A binder to this site on the archaeal HTH asnC-type domain-containing protein has to satisfy two kinds of chemistry. An exposed strand edge offers backbone hydrogen bonds, while the side chains of that strand and a neighboring helix mix hydrophobic surface with polar and charged groups.

Target sequence: MVEILELDEIDRKLLNLLQENSKLPYAELGERLGISSSGVHKRVKRLVEEDVIKRFAAIVDPQETEKKLKAFIGVATEPGRCADVRPKLIERPEILGVHETAGDHDLLVKLITKDTLKLNDILHEIDSIPGVSSTRTSIVLKTEKETTLVKF

Starting sequence of the 80-residue minibinder: MKIEYRSPNGKPPSEEILRAIEEVLREQGLTETENAVAVLEAIQQLLEEQGIPYDVYLERQRSEETGEIENIMEFLKRQN

Structure prediction before any mutation:
């Protein structure tokens, strides 16, 4: 089933508003978009059904939690072993992203944890995954911008 | 585990940079630690604060894991 997904101008504005604050009442969204609240509801339902909106969730600032250490880890895998390693990384809750990249390392991993001792433990665990040949870690000193917003 | 430097021009860190690193590690009690991530954090912070354009990262290789921070500390000892 292949279909060309088209977003009209109202859909685009709605998606921008929802990404900023999805708790706005549909009546208020309708006022801003020039449509009825039932029109907003219908569009949100369609956008969810079409997987344009994947889910609604709160966005938490890690600096307001105990998880203050963020790092990027390049993971090199033995030839043909990336598919074995990838699931072992994806399942870890401290890992926020796993990306296959070109270069010296096959996978780029973003994680967050509480401190350097815990990160040391996590690195030992990752190194122990069968198929991992090396890792390279850089610690995030300061996050200047980080967002999930996709401007339409 | 090894802490490695990469520079834009391929040159090793100057003696002044290495001395500053040693001083920061000593001040923070990190010269004999087994917490390589804490060492990395201290070095990255120093280089960022001083505007020094070296890339610093912690590398682990499965086949020869003695767990020492050899390349930096050995270089410093050899110079003194």
């Amino acid at each position: 089933m292949v279909e060309i997904l088209e977003l009209d101008e109202i859909d685009r504005k709605l998606l921008n508003l929802l990404q900023e604050n999805s708790k706005l009442p549909y009546a208020e969204l309708g006022e801003r978009l020039g449509i009825s609240s039932s029109g907003v509801h219908k569009r949100v339902k369609r956008l969810v059904e079409e997987d344009v909106i994947k889910r609604f969730a709160a966005i938490v600032d890690p600096q307001e939690t105990e998880k203050k250490l963020k790092a990027f880890i390049g993971v090199a895998t033995e030839p043909g072993r990336c598919a074995d390693v990838r699931p072992k990384l994806i399942e870890r809750p401290e890992i926020l992203g796993v990306h296959e990249t070109a270069g010296d390392h096959d996978l780029l991993v973003k994680l967050i944890t509480k401190d350097t001792l815990k990160l040391n433990d996590i690195l030992h665990e990752i190194d122990s995954i069968p198929g991992v040949s090396s890792t390279r870690t850089s610690i995030v000193l300061k996050t200047e911008k980080e967002t999930t917003l996709v401007k339409f | 585990m090894k802490i490695e430097y990469r520079s834009p021009n391929g040159k090793p860190p100057s003696e002044e940079i290495l001395r500053a690193i040693e001083e920061v590690l000593r001040e923070q009690g990190l010269t004999e630690t087994e917490n390589a991530v804490a060492v990395l954090e201290a070095i990255q912070q120093l280089l960022e604060e001083q505007g020094i354009p070296y890339d610093v990262y912690l590398e682990r290789q499965r086949s020869e894991e003695t767990g020492e921070i050899e390349n930096i500390m050995e270089f410093l000892k050899r110079q003194n």

All structures and binding outcomes described here come from computation, and none has been measured. Below, positions up to 80 belong to the binder and those above 100 to the target. At the start, the binder's second strand pairs with target S133, T135 and T137, while its second helix lies against T116, L119, N120, I139 and L141. Each step mutates the parent sequence, meaning the best design so far, and is compared with it.

The first step combines R to I at position 6, Q to F at position 44 and L to F at position 58, and predicted binding is weaker. In the parent, R6 sits near the like-charged target R136, Q44 hydrogen-bonds to the I139 backbone, and L58 pairs with T137. The variant has no reliable bound model, but the added aromatic bulk may outweigh any relief of charge repulsion.

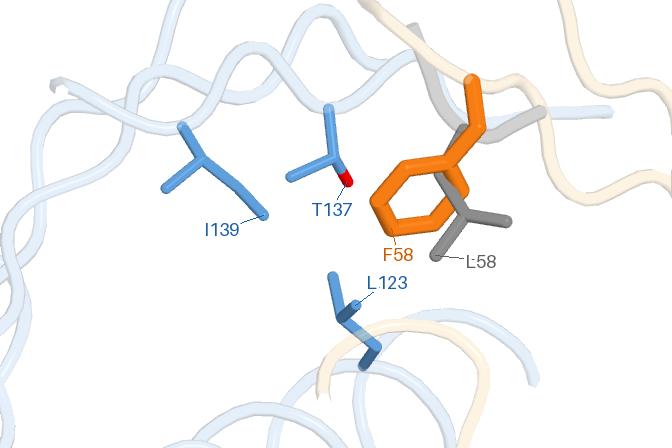
L to F at position 58 beside target L123, T137 and I139, with the old side chain gray, the new one orange and target residues blue. Here and below, any dashes link polar atoms that lie close in one sampled model; the description keeps to bonds found in a majority of the models.

Mutating V to A at position 37, Q to A at position 44 and Q to R at position 45 gives a variant that outperforms the parent in silico. All three lie in the second helix. A37 still meets target T116, L119 and N120 but leaves I139, and A44 gives up its I139 contacts while keeping L141. R45 now rests against L141, which glutamine only grazed. Smaller side chains may let the helix seat more comfortably, although no mutation is tested alone. All three are carried forward.

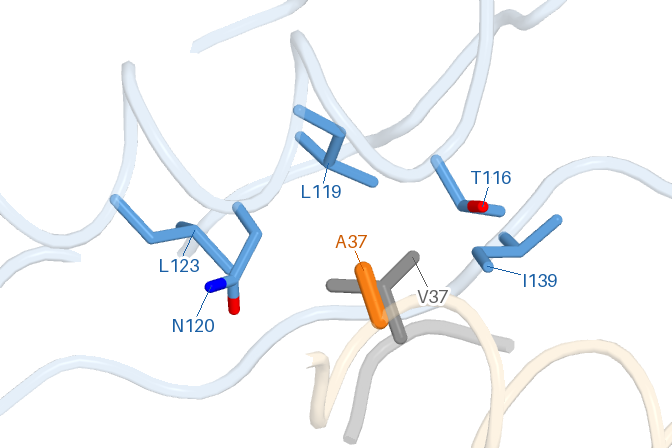
V to A at position 37, with target T116, L119, N120, L123 and I139.

Next come L to Y at position 40, E to Y at position 59 and I to Y at position 69, which together are strongly favored by the calculation. From the second helix, Y40 adds hydrogen bonds to the target backbone at T137 and I139. In the second strand, Y59 trades a salt bridge with R136 for packing across S134 and R136. In the third strand, Y69 lies against D127 and hydrogen-bonds to its backbone, where isoleucine had no lasting contact. Elsewhere, N35 leaves T116 and R6 is no longer near R136. Tyrosine's broad ring and hydroxyl plausibly suit this partly polar surface. The variant becomes the parent sequence.

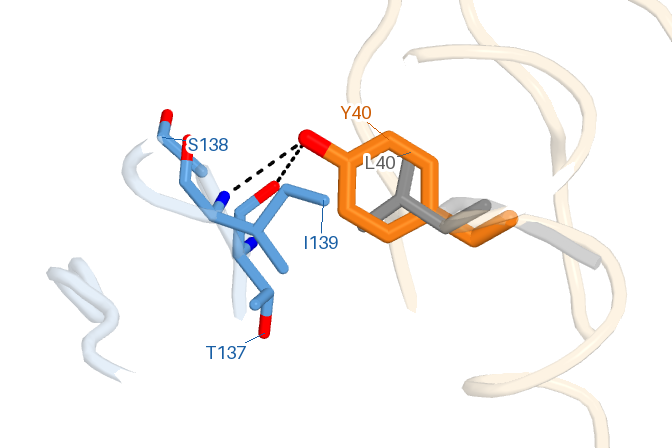
L to Y at position 40, with target T137, S138 and I139.

With N to S at position 35 alone, predicted binding is much weaker. N35 lies in the loop before the second helix, against target N120, and the serine variant cannot be placed with confidence. The shorter side chain may lose that contact or alter the loop's shape.

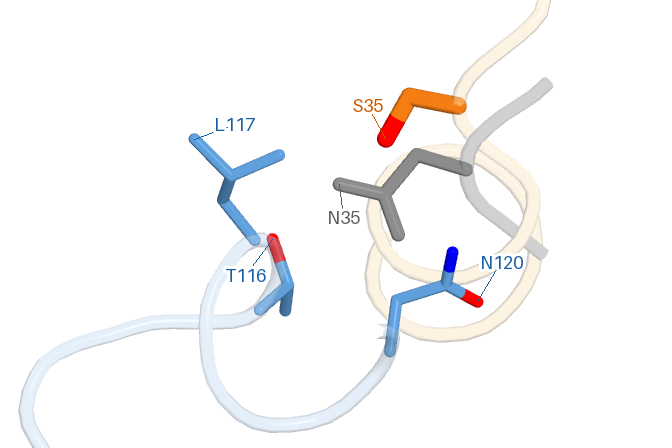
N to S at position 35, overlaid on the parent's pose near target T116, L117 and N120.

The neighboring mutation, E to L at position 34, underperforms by a wide margin in silico. E34 only brushes target N120, and the variant yields no dependable complex, so the contacts do not explain the loss. A hydrophobic side chain may be poorly suited to this loop.

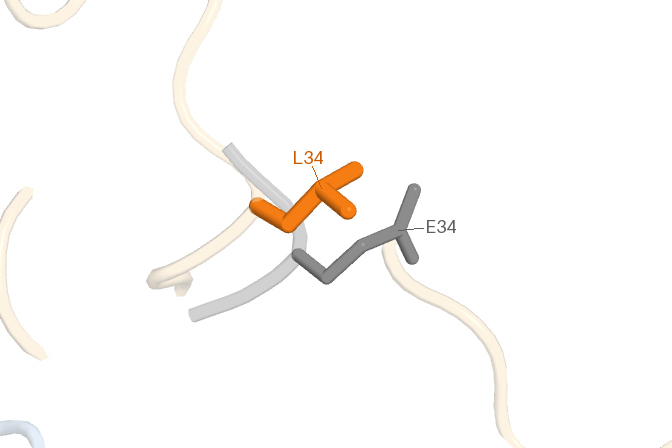
E to L at position 34, with no target residue near enough to draw.

A step combining E to D at position 34, Y to F at position 59 and Y to W at position 69 is strongly disfavored by the calculation. D34 remains marginal to target N120, and F59 keeps the packing on S134 and R136. W69, however, loses both the packing and the hydrogen bond to D127, and binder A36 loses its backbone bond to N120. New contacts, including a salt bridge from binder E4 to R136, do not compensate. Position 69 is a likely contributor, though its effect is not isolated.

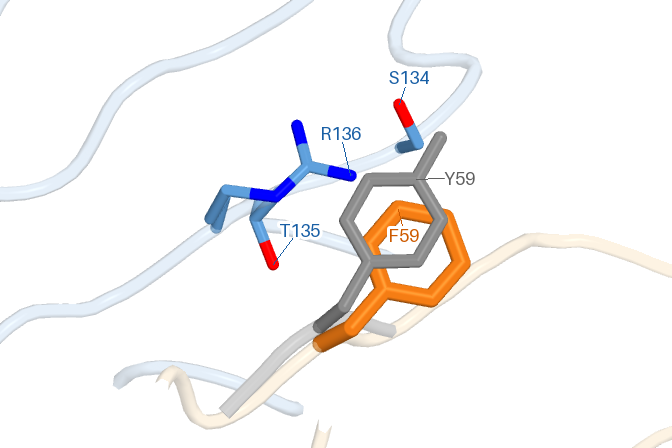
Y to F at position 59, with target S134, T135 and R136.

Changing Q to R at position 61 leaves predicted binding essentially unchanged. Either side chain at this second-strand position only skims target S133 and S134, so the added charge appears to find no partner. The parent keeps Q61.

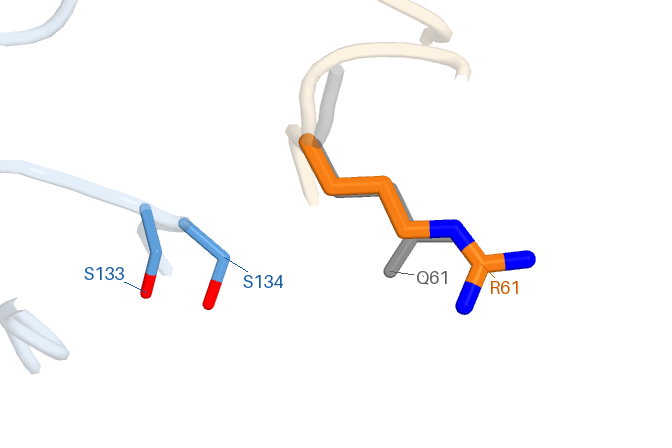
Q to R at position 61, with target S133 and S134.

The reversion of Y to L at position 40 makes predicted binding stronger. Leucine retains packing against target T137 and I139 but gives up the hydrogen bonds to their backbone and the contact with S138. Meanwhile, binder E34 gains a backbone hydrogen bond to N120. A compact aliphatic group may fit better beside I139, which suggests that the earlier gain from three tyrosines came from position 59, position 69 or both. L40 enters the parent sequence.

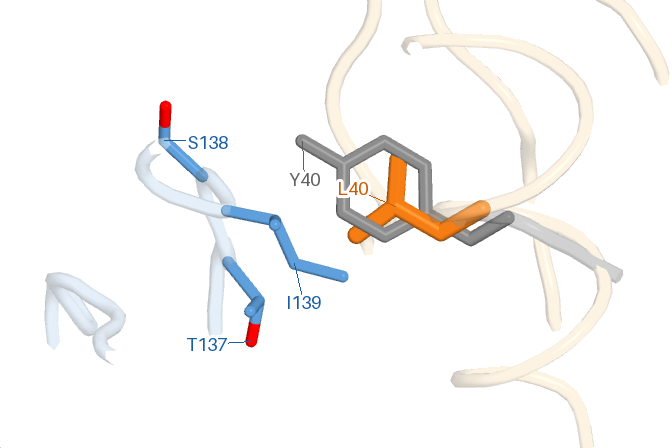
Y to L at position 40, with target T137, S138 and I139.

For E to D at position 48, the calculation shows no clear preference. Both acids contact target L141 from the end of the second helix, and the loss of packing between binder E41 and I139 carries no evident cost. E48 is retained.

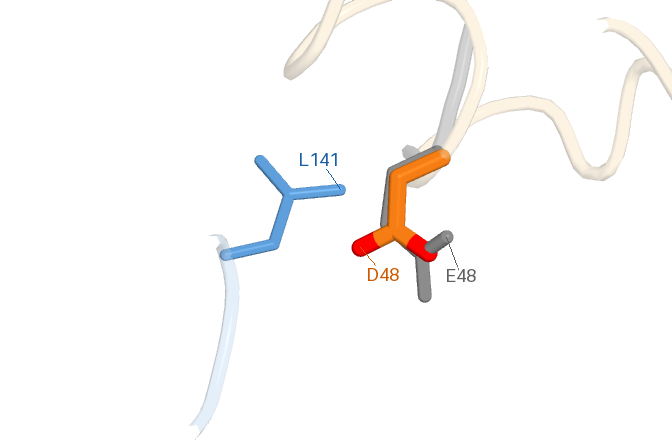
E to D at position 48, beside target L141.

Together, L to Y at position 40, Y to R at position 69 and E to D at position 74 make predicted binding far weaker. No trustworthy pose emerges. The step restores the less favored residue at position 40 and removes the tyrosine that now hydrogen-bonds to the backbone of target D127 and V132. E74, in the third strand, had scarcely reached R136, so the other two mutations are the more plausible causes.

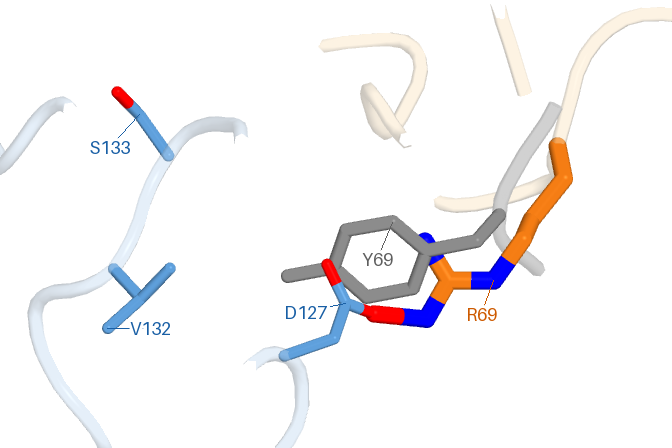
Y to R at position 69, with target D127, V132 and S133.

The variant with L to T at position 58, R to K at position 60 and R to Y at position 62 greatly underperforms in silico. Along the second strand, T58 preserves the pairing with target T137, and Y62 loses contacts that were already faint. The larger change is at position 60, where arginine packs against L123, forms a salt bridge with D127 and pairs with the T135 backbone. Lysine keeps none of these, and binder Y69 also disengages from D127. Positive charge alone seems insufficient here.

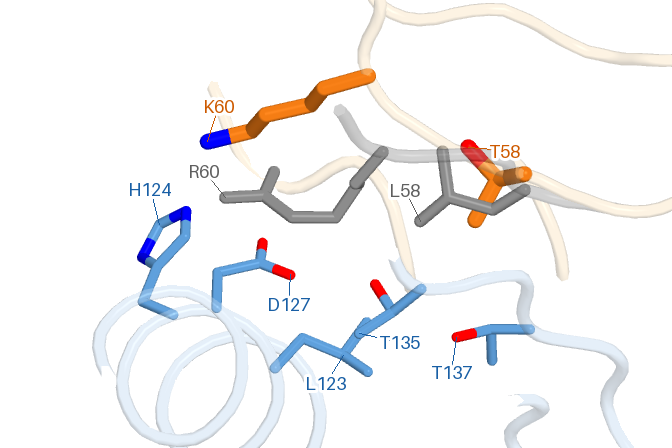
R to K at position 60 and L to T at position 58, with target L123, H124, D127, T135 and T137.

A charge reversal, E to R at position 48, performs on a par with the parent in silico. Arginine contacts target L141 as glutamate does, presumably through its aliphatic stem, so charge appears to matter little at this position. The mutation is not adopted.

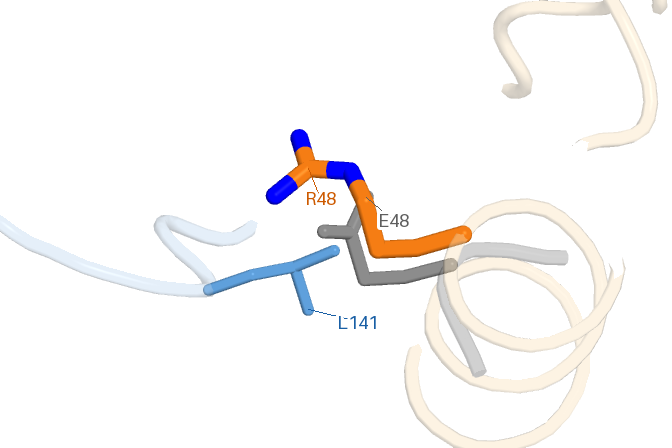
E to R at position 48, beside target L141.

The calculation strongly disfavors the combination of N to Y at position 35, R to Y at position 45 and L to D at position 58. The parent residues contact target N120, L141 and T137, respectively, but the variant's placement is uncertain. Aspartate is a poor strand former, and tyrosine may disturb the loop at position 35, although these effects cannot be separated.

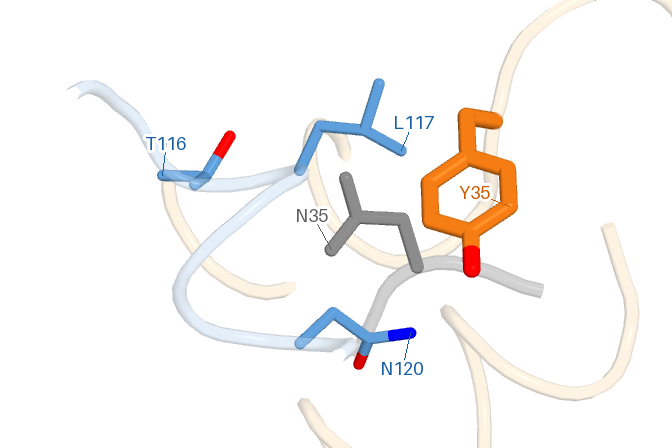
N to Y at position 35, overlaid on the parent's pose near target T116, L117 and N120.

After I to L at position 21, predicted binding is much weaker. This first-helix residue has no persistent contact with the target, yet the variant lacks a well-defined bound pose. Interface contacts offer no explanation, and the altered branching may instead upset the binder's own packing.

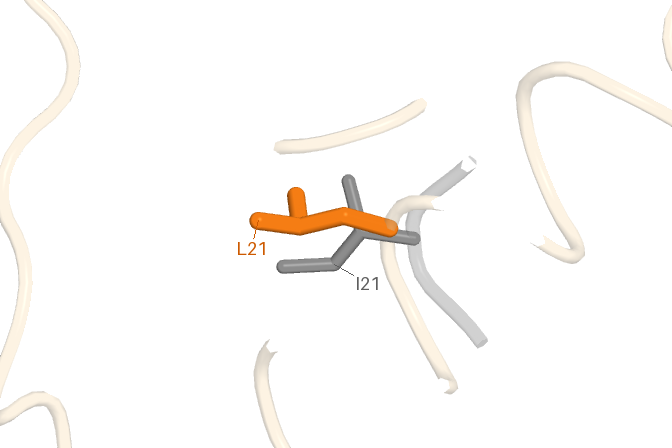
I to L at position 21, overlaid on the parent's pose, with no target residue near enough to draw.

Introducing A to L at position 38, A to V at position 44 and R to L at position 60 gives a design that falls far behind the parent in silico. The two alanines lie by target T116 and L141, where larger groups could crowd the helix, and leucine cannot reproduce the salt bridge from R60 to D127. Without a credible model of the complex, both explanations remain tentative.

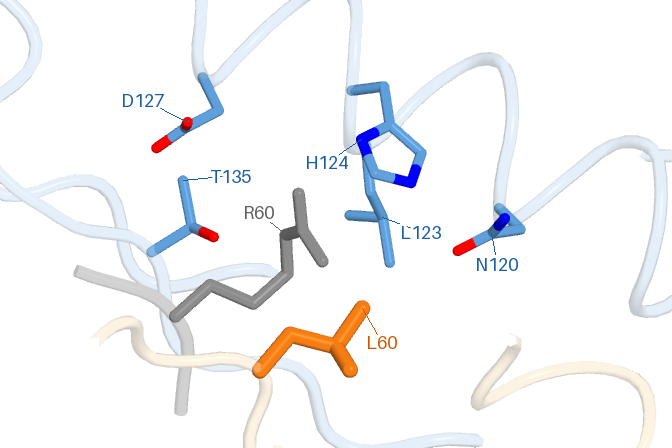
R to L at position 60, with target N120, L123, H124, D127 and T135.

With E to M at position 48, L to Q at position 58 and R to T at position 60, predicted binding is weaker. M48 still meets target L141, and the backbone pairing with T137 and T135 survives. T60 touches D127 but loses the salt bridge and the L123 packing, and binder A36 loses its bond to N120. The intact strand pairing may explain why this loss is smaller than in the other steps that replace R60.

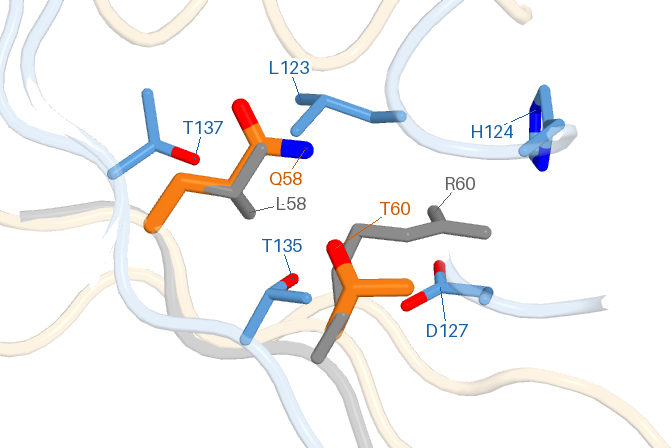
R to T at position 60 and L to Q at position 58, with target L123, H124, D127, T135 and T137.

A step joining S to F at position 7, Y to I at position 69 and M to I at position 73 is heavily disfavored by the calculation. No convincing pose is obtained. Isoleucine has no hydroxyl to offer the backbone of target D127 and V132. Neither S7, in a loop, nor M73, in the third strand, contacts the target consistently, so any effect of theirs probably acts through the binder's fold.

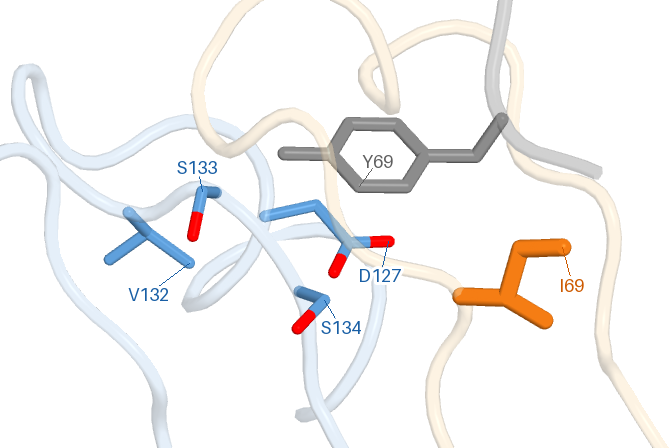
Y to I at position 69, overlaid on the parent's pose near target D127, V132, S133 and S134.

The best design overall is the parent sequence established by restoring L40. It differs from the start by A37, A44, R45, Y59 and Y69, its interface is modelled with confidence, and its predicted binding is far stronger.

Final sequence: MKIEYRSPNGKPPSEEILRAIEEVLREQGLTETENAAAVLEAIARLLEEQGIPYDVYLYRQRSEETGEYENIMEFLKRQN

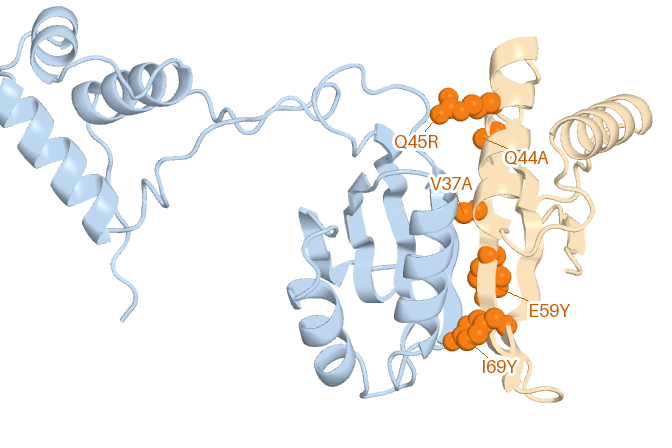
The final complex, with the target pale blue, the binder pale orange and side chains that differ from the start as orange spheres.

For this target, the predictions favor a binder strand that pairs with T137 and T135 through positions 58 and 60, with aromatic residues at 57 and 59 lying against target R136. They favor arginine at position 60, reaching across L123 to D127, and tyrosine at 69, hydrogen-bonding to the backbone of D127 and V132, although the evidence for both comes from combined mutations. On the binder helix facing target T116 through L141, the preferred set is alanine at 37 and 44, leucine rather than tyrosine at 40, and a long side chain such as arginine at 45. Positions 48 and 61 tolerate the polar and charged replacements tried alone.

The predictions argue against replacing R60 or Y69, even with chemically similar residues, and more tentatively against adding bulk at positions 38 and 44. They also favor keeping the polar loop residues E34 and N35 beside target N120, and retaining I21, where even a conservative mutation away from the interface carries a large computed cost.